Student: The target is the rRNA maturation RNase YbeY from the Parcubacteria group: MSVGRRQAAKKNEQRTRKFEKLAQEILRMRGRRRTHVHVFLVGNQMLRDMKRKFLKKDARVVDVLAFEEPKNFPHPEEKEKCIGELYLNAAVVRKEPQHAVSLFIHGLLHLLGYRHGRPGDARVMTRQEGRLARTVFASRRMRPVIRAITER

The starting binder is a nanobody, numbered sequentially along its chain: QVQLVESGGGLVQAGGSLRLSCAVSGRTSRADAPGWFRQAPGKEREFVATIRWFNDSTLYADSVKGRFTISRDTAKNMVFLQMNSLKIEDTALYYCAVNQYFDDDSLYHPDGYLYWGQGTQVTVSS

Backbone model:
């Protein structure tokens, strides 16, 4: 039994809540005030296994995965609509938290409907990613949330 | 943020069977590994079984292999523990728990689980 194991789990839970707060602010900025996203921090092996299971591709290290919420089944006990889930690499969040914010923005854009499936989609995604990242990092409202994610 | 409610405990004769249920609700994820732990009087909480939500892979304590089966109903967010060939030594308070981070050996240890139910008593009599 390891005390370090429990501490890491608690810290990942705290970081998860900070990312969800950042998601809420970004969603508000984009006019999606009655929506939310669930964020989870998981390890490398878990992300590889999820990619293989759900994306039907050979595993490589994956730092972010996004899953849309099914549209057919509302949750009546929730006052806000969950638009999906983001799974972030816990090691990247710990070691490179500013890069983790960039990965998070990428995943969130995916949940907001941006895709890589057509020849032009990658360019649109890249421009929207850059635009959103500049807005998020310049925002006086979001800076304290980003600081809470990126400081120890 | 995750709520767990166990049911199905009770008194049963040795050699008998019992099925425990756990309703899982709240902020759940595809990375969840719900599981069962038990605690006999005077002993520490010990691992019984766990199931990985996304692929149904299972792990069991050696003391219950072949007798206990963990399973789930994805549509209802339910986890079950079918306990067969029960022994007096299986008498314990059984807890449902959820691990949401499992790239290490945390599945066997209570410290890898941040969310716990209140427990359901299983008593095996001769």
């Amino acid at each position: 039994m390891s005390v370090g194991r429990r501490q890491a789990a608690k810290k990942n839970e705290q970081r998860t809540r900070k990312f969800e707060k950042l998601a809420q602010e970004i969603l508000r900025m984009r006019g999606r005030r009655r929506t939310h996203v669930h964020v989870f921090l998981v390890g490398n092996q878990m992300l590889r296994d999820m990619k293989r299971k759900f994306l039907k591709k050979d595993a490589r290290v994956v730092d972010v995965l996004a899953f849309e919420e099914p549209k057919n089944f509302p949750h009546p006990e929730e006052k806000e609509k969950c638009i999906g889930e983001l799974y972030l690499n816990a090691a990247v969040v710990r070691k490179e938290p500013q890069h983790a914010v960039s990965l998070f923005i990428h995943g969130l854009l995916h949940l907001l409907g941006y895709r890589h499936g057509r020849p032009g989609d990658a360019r649109v995604m890249t421009r929207q990613e850059g635009r959103l990242a500049r807005t998020v990092f310049a925002s006086r409202r979001m800076r304290p949330v980003i600081r809470a994610i990126t400081e120890r | 943020q995750v709520q767990l409610v166990e049911s199905g405990g009770g008194l049963v004769q040795a050699g008998g069977s019992l099925r425990l249920s756990c309703a899982v609700s709240g902020r759940t994820s595809r990375a969840d590994a719900p599981g069962w732990f038990r605690q006999a009087p005077g002993k520490e909480r010990e691992f019984v079984a766990t199931i990985r939500w996304f692929n149904d892979s299972t792990l069991y304590a050696d003391s219950v292999k072949g007798r206990f089966t963990i399973s789930r109903d994805t549509a209802k967010n339910m986890v079950f523990l079918q306990m067969n060939s029960l022994k007096i030594e299986d008498t314990a308070l059984y807890y449902c728990a959820v691990n949401q981070y499992f790239d290490d050996d945390s599945l066997y240890h209570p410290d890898g689980y941040l969310y716990w139910g209140q427990g359901t008593q299983v008593t095996v009599s001769s």

Where does it sit?

Tutor: Across target strands carrying F40 and E85, and helices carrying R5, E13 and M46. The structures are computed, and each effect on binding is a model's judgment of the interface, not a measurement.

Student: The first design substitutes CDR1's A31, which touches target M46 and Y87, and CDR3's D111, salt-bridged to target R6. What happens to binding with A31M and D111S?

Tutor: It likely falls sharply, leaving no reliable pose. Crowding by methionine or loss of the charge pair could be responsible.

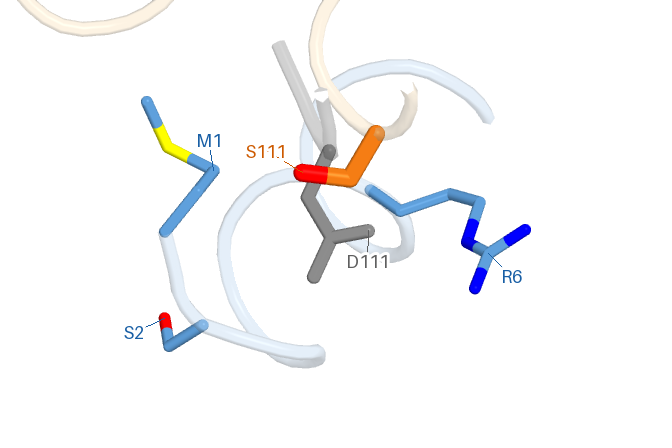
D111S near target M1, S2 and R6, with the old side chain gray, the new orange and target residues blue. Each close-up shows one of several predicted models, with close polar atoms joined by dashes; a bond that most other predictions lack is treated as absent in the text.

Student: S29 touches target F40 and Y87, D103 has no stable partner, and Y115 hydrogen-bonds to target E13. What do S29I, D103G and Y115L do to affinity?

Tutor: They greatly reduce predicted affinity, and placement becomes uncertain. Leucine cannot make tyrosine's side-chain hydrogen bond, and glycine may loosen CDR3.

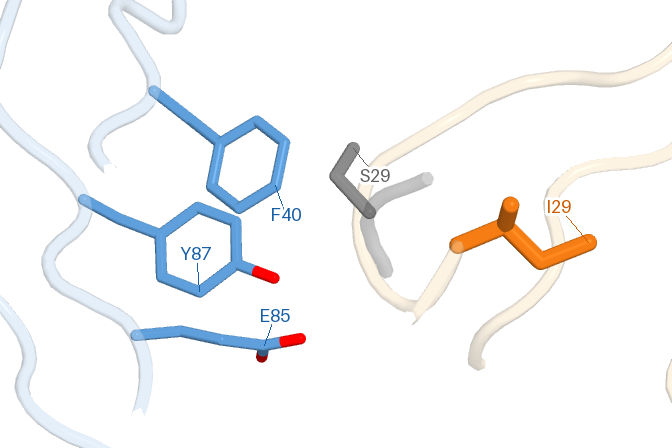
S29I near target F40, E85 and Y87.

Student: In CDR2, binder F54 lies against target M46, D49, K53 and F54. In CDR3, Q100 grazes target F40 and F102 touches target M46. Is F54L with Q100R and F102Y a gain-of-binding variant?

Tutor: Yes, it gains predicted binding and becomes the parent sequence. L54 adds target M50 and a backbone hydrogen bond to K53, R100 rests on target F40, and Y102 bonds backbone to backbone with target G43. Leucine may fit that helix better, though no substitution is isolated.

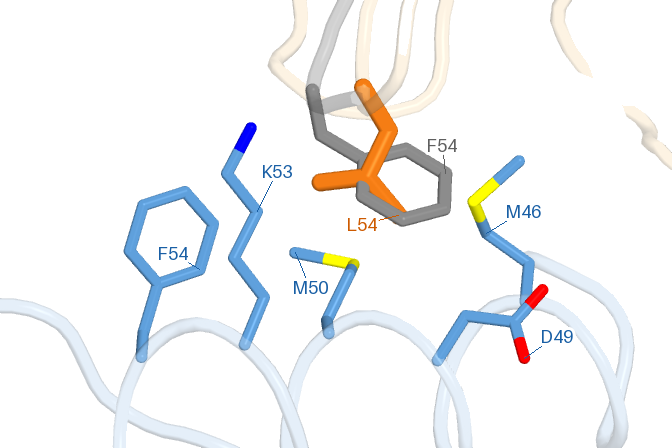
F54L among target M46, D49, M50, K53 and F54.

Student: R100 meets target F40, H109 meets target R5, and L114 covers target A9, K10 and E13. What happens with R100V, H109E and L114Q?

Tutor: Binding likely drops steeply. No dependable pose emerges, but polar glutamine may suit leucine's packing site poorly.

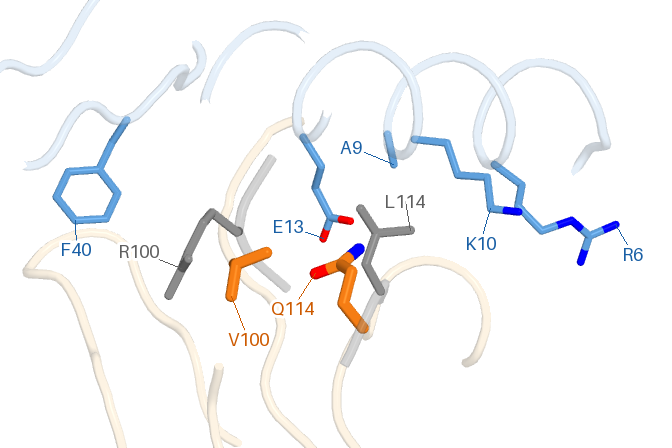
L114Q and R100V with target R6, A9, K10, E13 and F40.

Student: S29 contacts target F40, Y101 target N12, and D111 target S2 and R6. What do S29Y, Y101M and D111Q do to affinity?

Tutor: The prediction is a large reduction, without a settled pose. Extra bulk at 29 or lost charge at 111 might contribute.

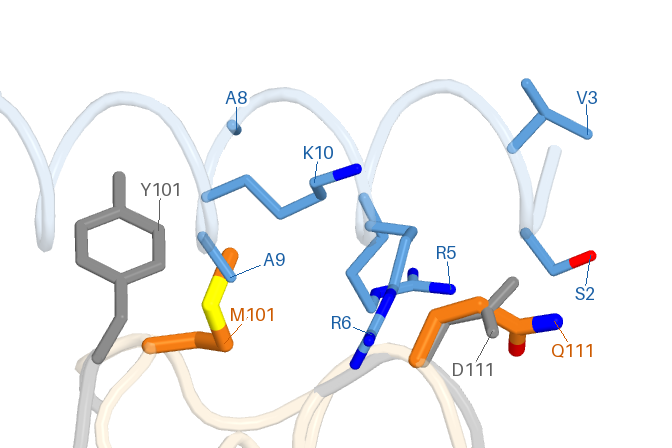
D111Q and Y101M laid onto the parent's pose, near target S2, R5, R6 and A9.

Student: Y102 touches target G43 and M46, Y113 has no steady contact, and L114 still covers target A9, K10 and E13. Does Y102D with Y113N and L114F gain binding?

Tutor: No, it loses heavily in the model, which cannot place it confidently. Removing two aromatic rings may disturb CDR3's packing.

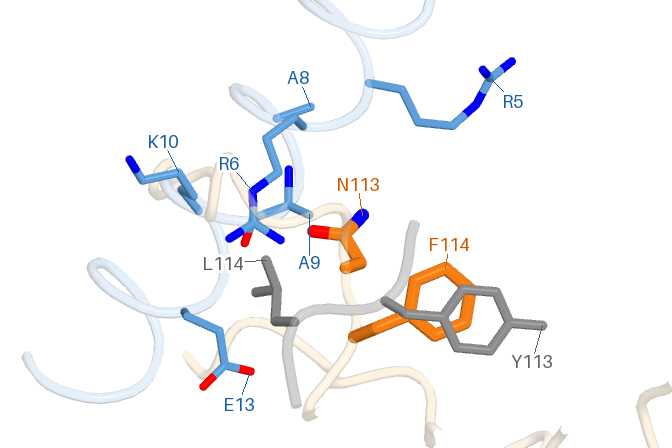
L114F and Y113N laid onto the parent's pose, near target R6, A9, K10 and E13.

Student: T28 only brushes target F40, and Y113 lacks a partner. What happens with T28Y and Y113R?

Tutor: Binding likely goes far down, with no trustworthy pose. The old contacts don't explain it.

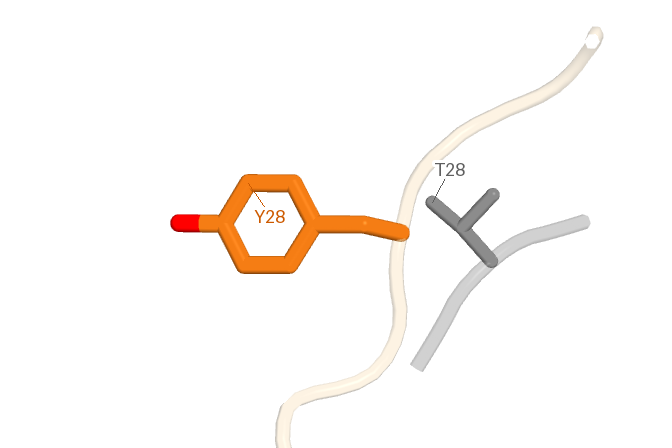
T28Y laid onto the parent's pose, with no target residue close enough to draw.

Student: G112 grazes target R5, while L114 lies further along that helix. What do G112A and L114V do to affinity?

Tutor: They raise predicted affinity, giving a new parent sequence. A112 skims target M1 and R5, and V114 keeps target A9 and E13 but releases K10. Contacts offer little explanation; alanine might stiffen the loop.

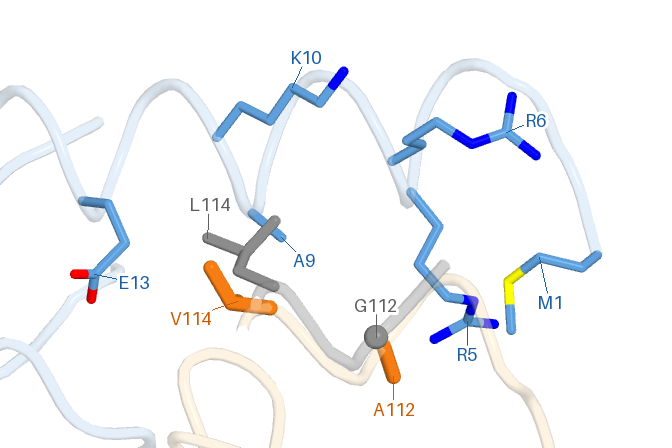
L114V and G112A with target M1, R5, A9, K10 and E13.

Student: N55 brushes target K53, S106 has no lasting contact, and H109 now touches target M1. Is N55D with S106D and H109Y a gain-of-binding variant?

Tutor: Yes, a gain is predicted, and all three carry forward. D106 forms a salt bridge with target R5 and Y109 packs against it, while D55 remains peripheral. Giving that arginine both an opposite charge and an aromatic face plausibly helps.

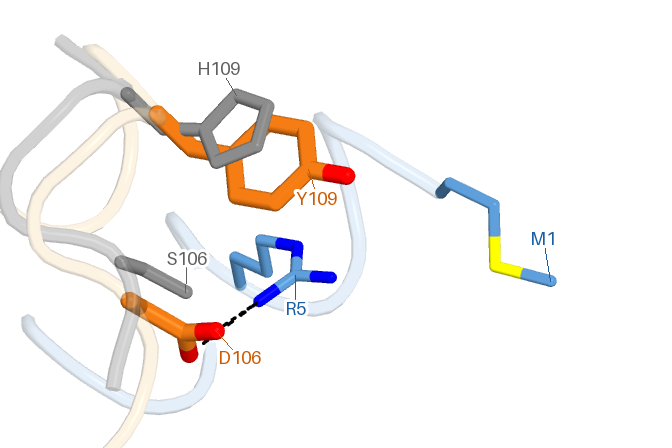
H109Y and S106D near target M1 and R5.

Student: CDR1's R30 touches target M50, F54, F67 and Y87, salt-bridges E85 and bonds to Y87 through its backbone. D111 contacts target S2, R5 and R6. What happens with R30P and D111N?

Tutor: Binding likely goes down. P30 retains only target F54, and N111 only target R6. Proline lacks arginine's reach, charge and backbone NH, which may account for the loss.

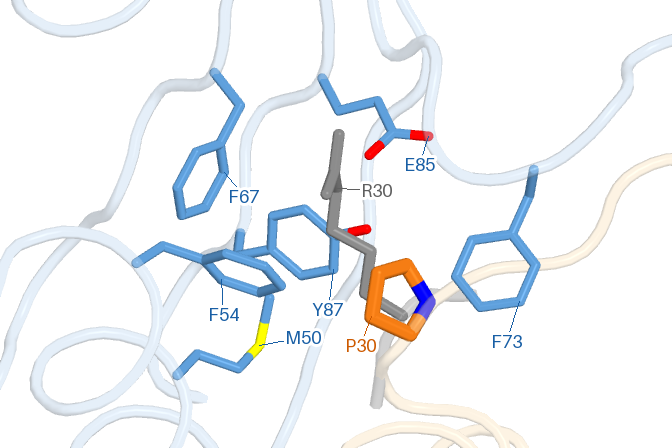
R30P with target M50, F54, F67, E85 and Y87.

Student: CDR1's A33 has no steady contact, and V114 touches target A9 and E13. What do A33V and V114L do to affinity?

Tutor: They raise it in the prediction, and this becomes the parent sequence. L114 regains target K10 and V33 grazes target M46, although D104 loses hydrogen bonds to the target backbone. Leucine's reach may help, so valine at 114 need not have caused the earlier gain.

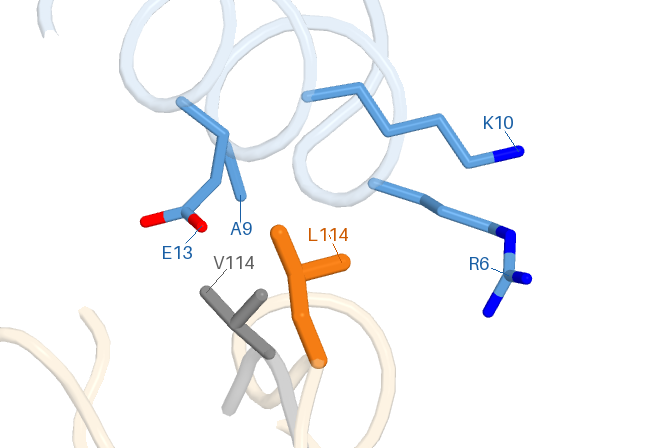
V114L near target R6, A9, K10 and E13.

Student: Y101 now bonds to target G43's backbone and touches M46. D104 bonds to target Q45's backbone, and Y109 rests on target R5. Does Y101S with D104Y and Y109K gain binding?

Tutor: No, modelled binding weakens. Y104 finds target M46 and D49, but S101 and K109 hold no steady contact. Lost aromatic packing may outweigh the additions, and lysine could repel R5.

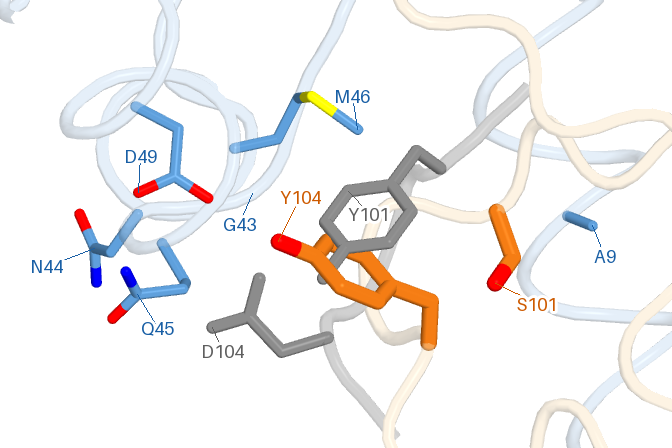
D104Y and Y101S with target G43, Q45, M46 and D49.

Student: R30 still engages target M50, F67, E85 and Y87, while P34 and D56 have no stable partners. What happens with R30P, P34Y and D56G?

Tutor: Binding likely declines. P30 touches only target M50 and F54, and Y34 and G56 remain uninvolved. Binder R27 swaps target E20, V39 and F40 for E69 and E85, suggesting that CDR1 shifts.

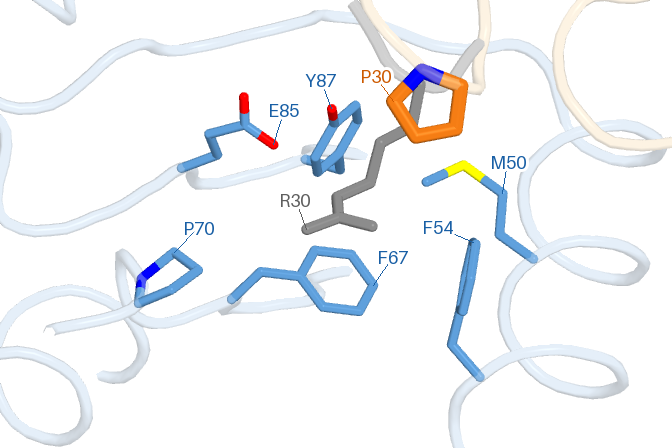
R30P near target M50, F54, F67, P70, E85 and Y87.

Student: From the same parent sequence, what do just R30P and D56G do to affinity?

Tutor: They reduce computed affinity. P30 reaches only target F54, and G56 still has no partner. The decline therefore doesn't require P34Y.

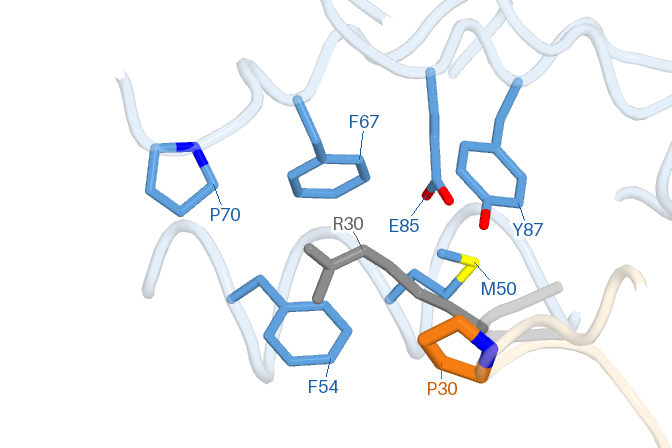
R30P beside target M50, F54, F67, E85 and Y87.

Student: And is the other pairing, R30P with P34Y, a gain-of-binding variant?

Tutor: No, it is expected to lose binding. P30 meets target M50 and F54, and R27 switches partners again. Every R30P design fares worse, making proline the likely cause, though it never appears alone.

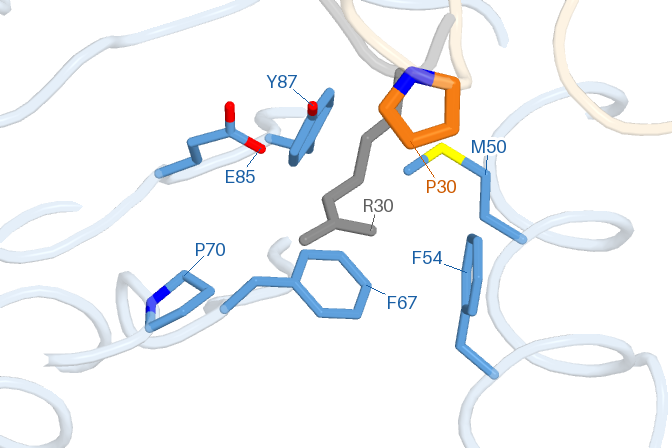
R30P among target M50, F54, P70, E85 and Y87.

Student: T28 skims target F40, F73, H75 and E85. Y101 holds target G43 and M46, and L114 target A9, K10 and E13. What happens with T28F, Y101G and L114Q?

Tutor: Binding likely falls. F28 has no steady contact, G101 keeps the backbone bond but loses M46, and Q114 keeps only A9. Thinner packing may be responsible, along with R27 leaving target E20.

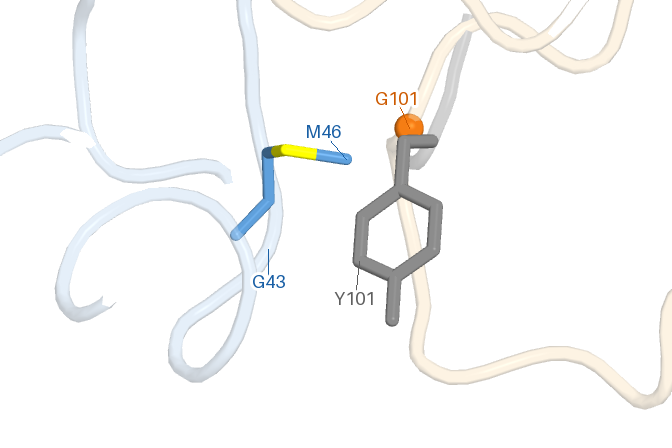
Y101G near target G43 and M46.

Student: Y101 has those same partners, and Y115 packs against and hydrogen-bonds to target E13. What do Y101R and Y115R do to affinity?

Tutor: They lower predicted affinity. R101 merely grazes target L41. R115 salt-bridges target E13, but binder R100 and Y102 lose their bonds to it, so the new charge pair may simply displace existing ones.

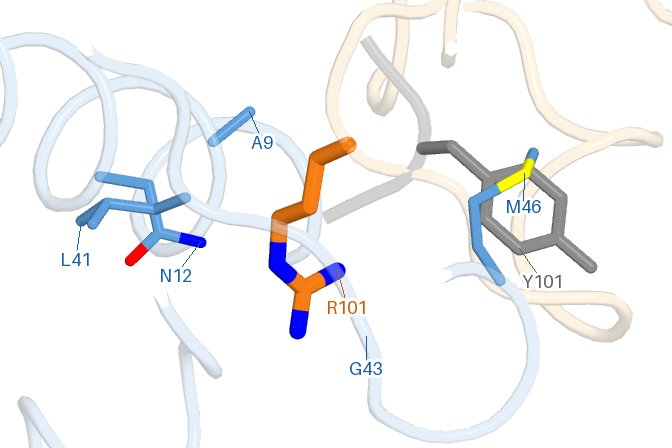
Y101R with target A9, N12, L41, G43 and M46.

Student: Which design comes out best overall?

Tutor: The one carrying A33V, F54L, N55D, Q100R, F102Y, S106D, H109Y and G112A, with a confidently modelled interface and far better predicted binding than the start: QVQLVESGGGLVQAGGSLRLSCAVSGRTSRADVPGWFRQAPGKEREFVATIRWLDDSTLYADSVKGRFTISRDTAKNMVFLQMNSLKIEDTALYYCAVNRYYDDDDLYYPDAYLYWGQGTQVTVSS

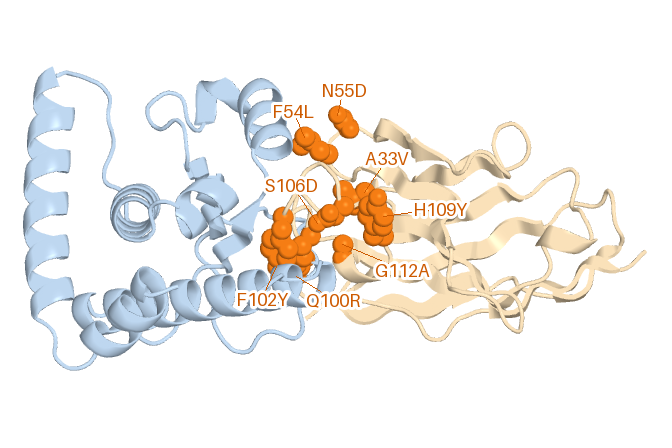
The final complex, with the target pale blue, the binder pale orange and side chains differing from the start as orange spheres.

Student: So what does this target want from a binder?

Tutor: Substitutions come in groups, so individual roles are inferred. In CDR1, the predictions favor arginines at 27 and 30, pairing with target E20 and E85 while packing against aromatic residues. In CDR2, they favor leucine at 54 against target M46 and M50.

In CDR3, they favor Y101 on target G43 and M46, and R100, Y102 and Y115 around target E13. Target R5 suits an acid at 106 and an aromatic ring at 109, target R6 suits D111, and target A9 and K10 suit an aliphatic side chain such as L114. They disfavor proline at 30, removing the ring at 101, neutralizing 111, and glutamine or phenylalanine at 114.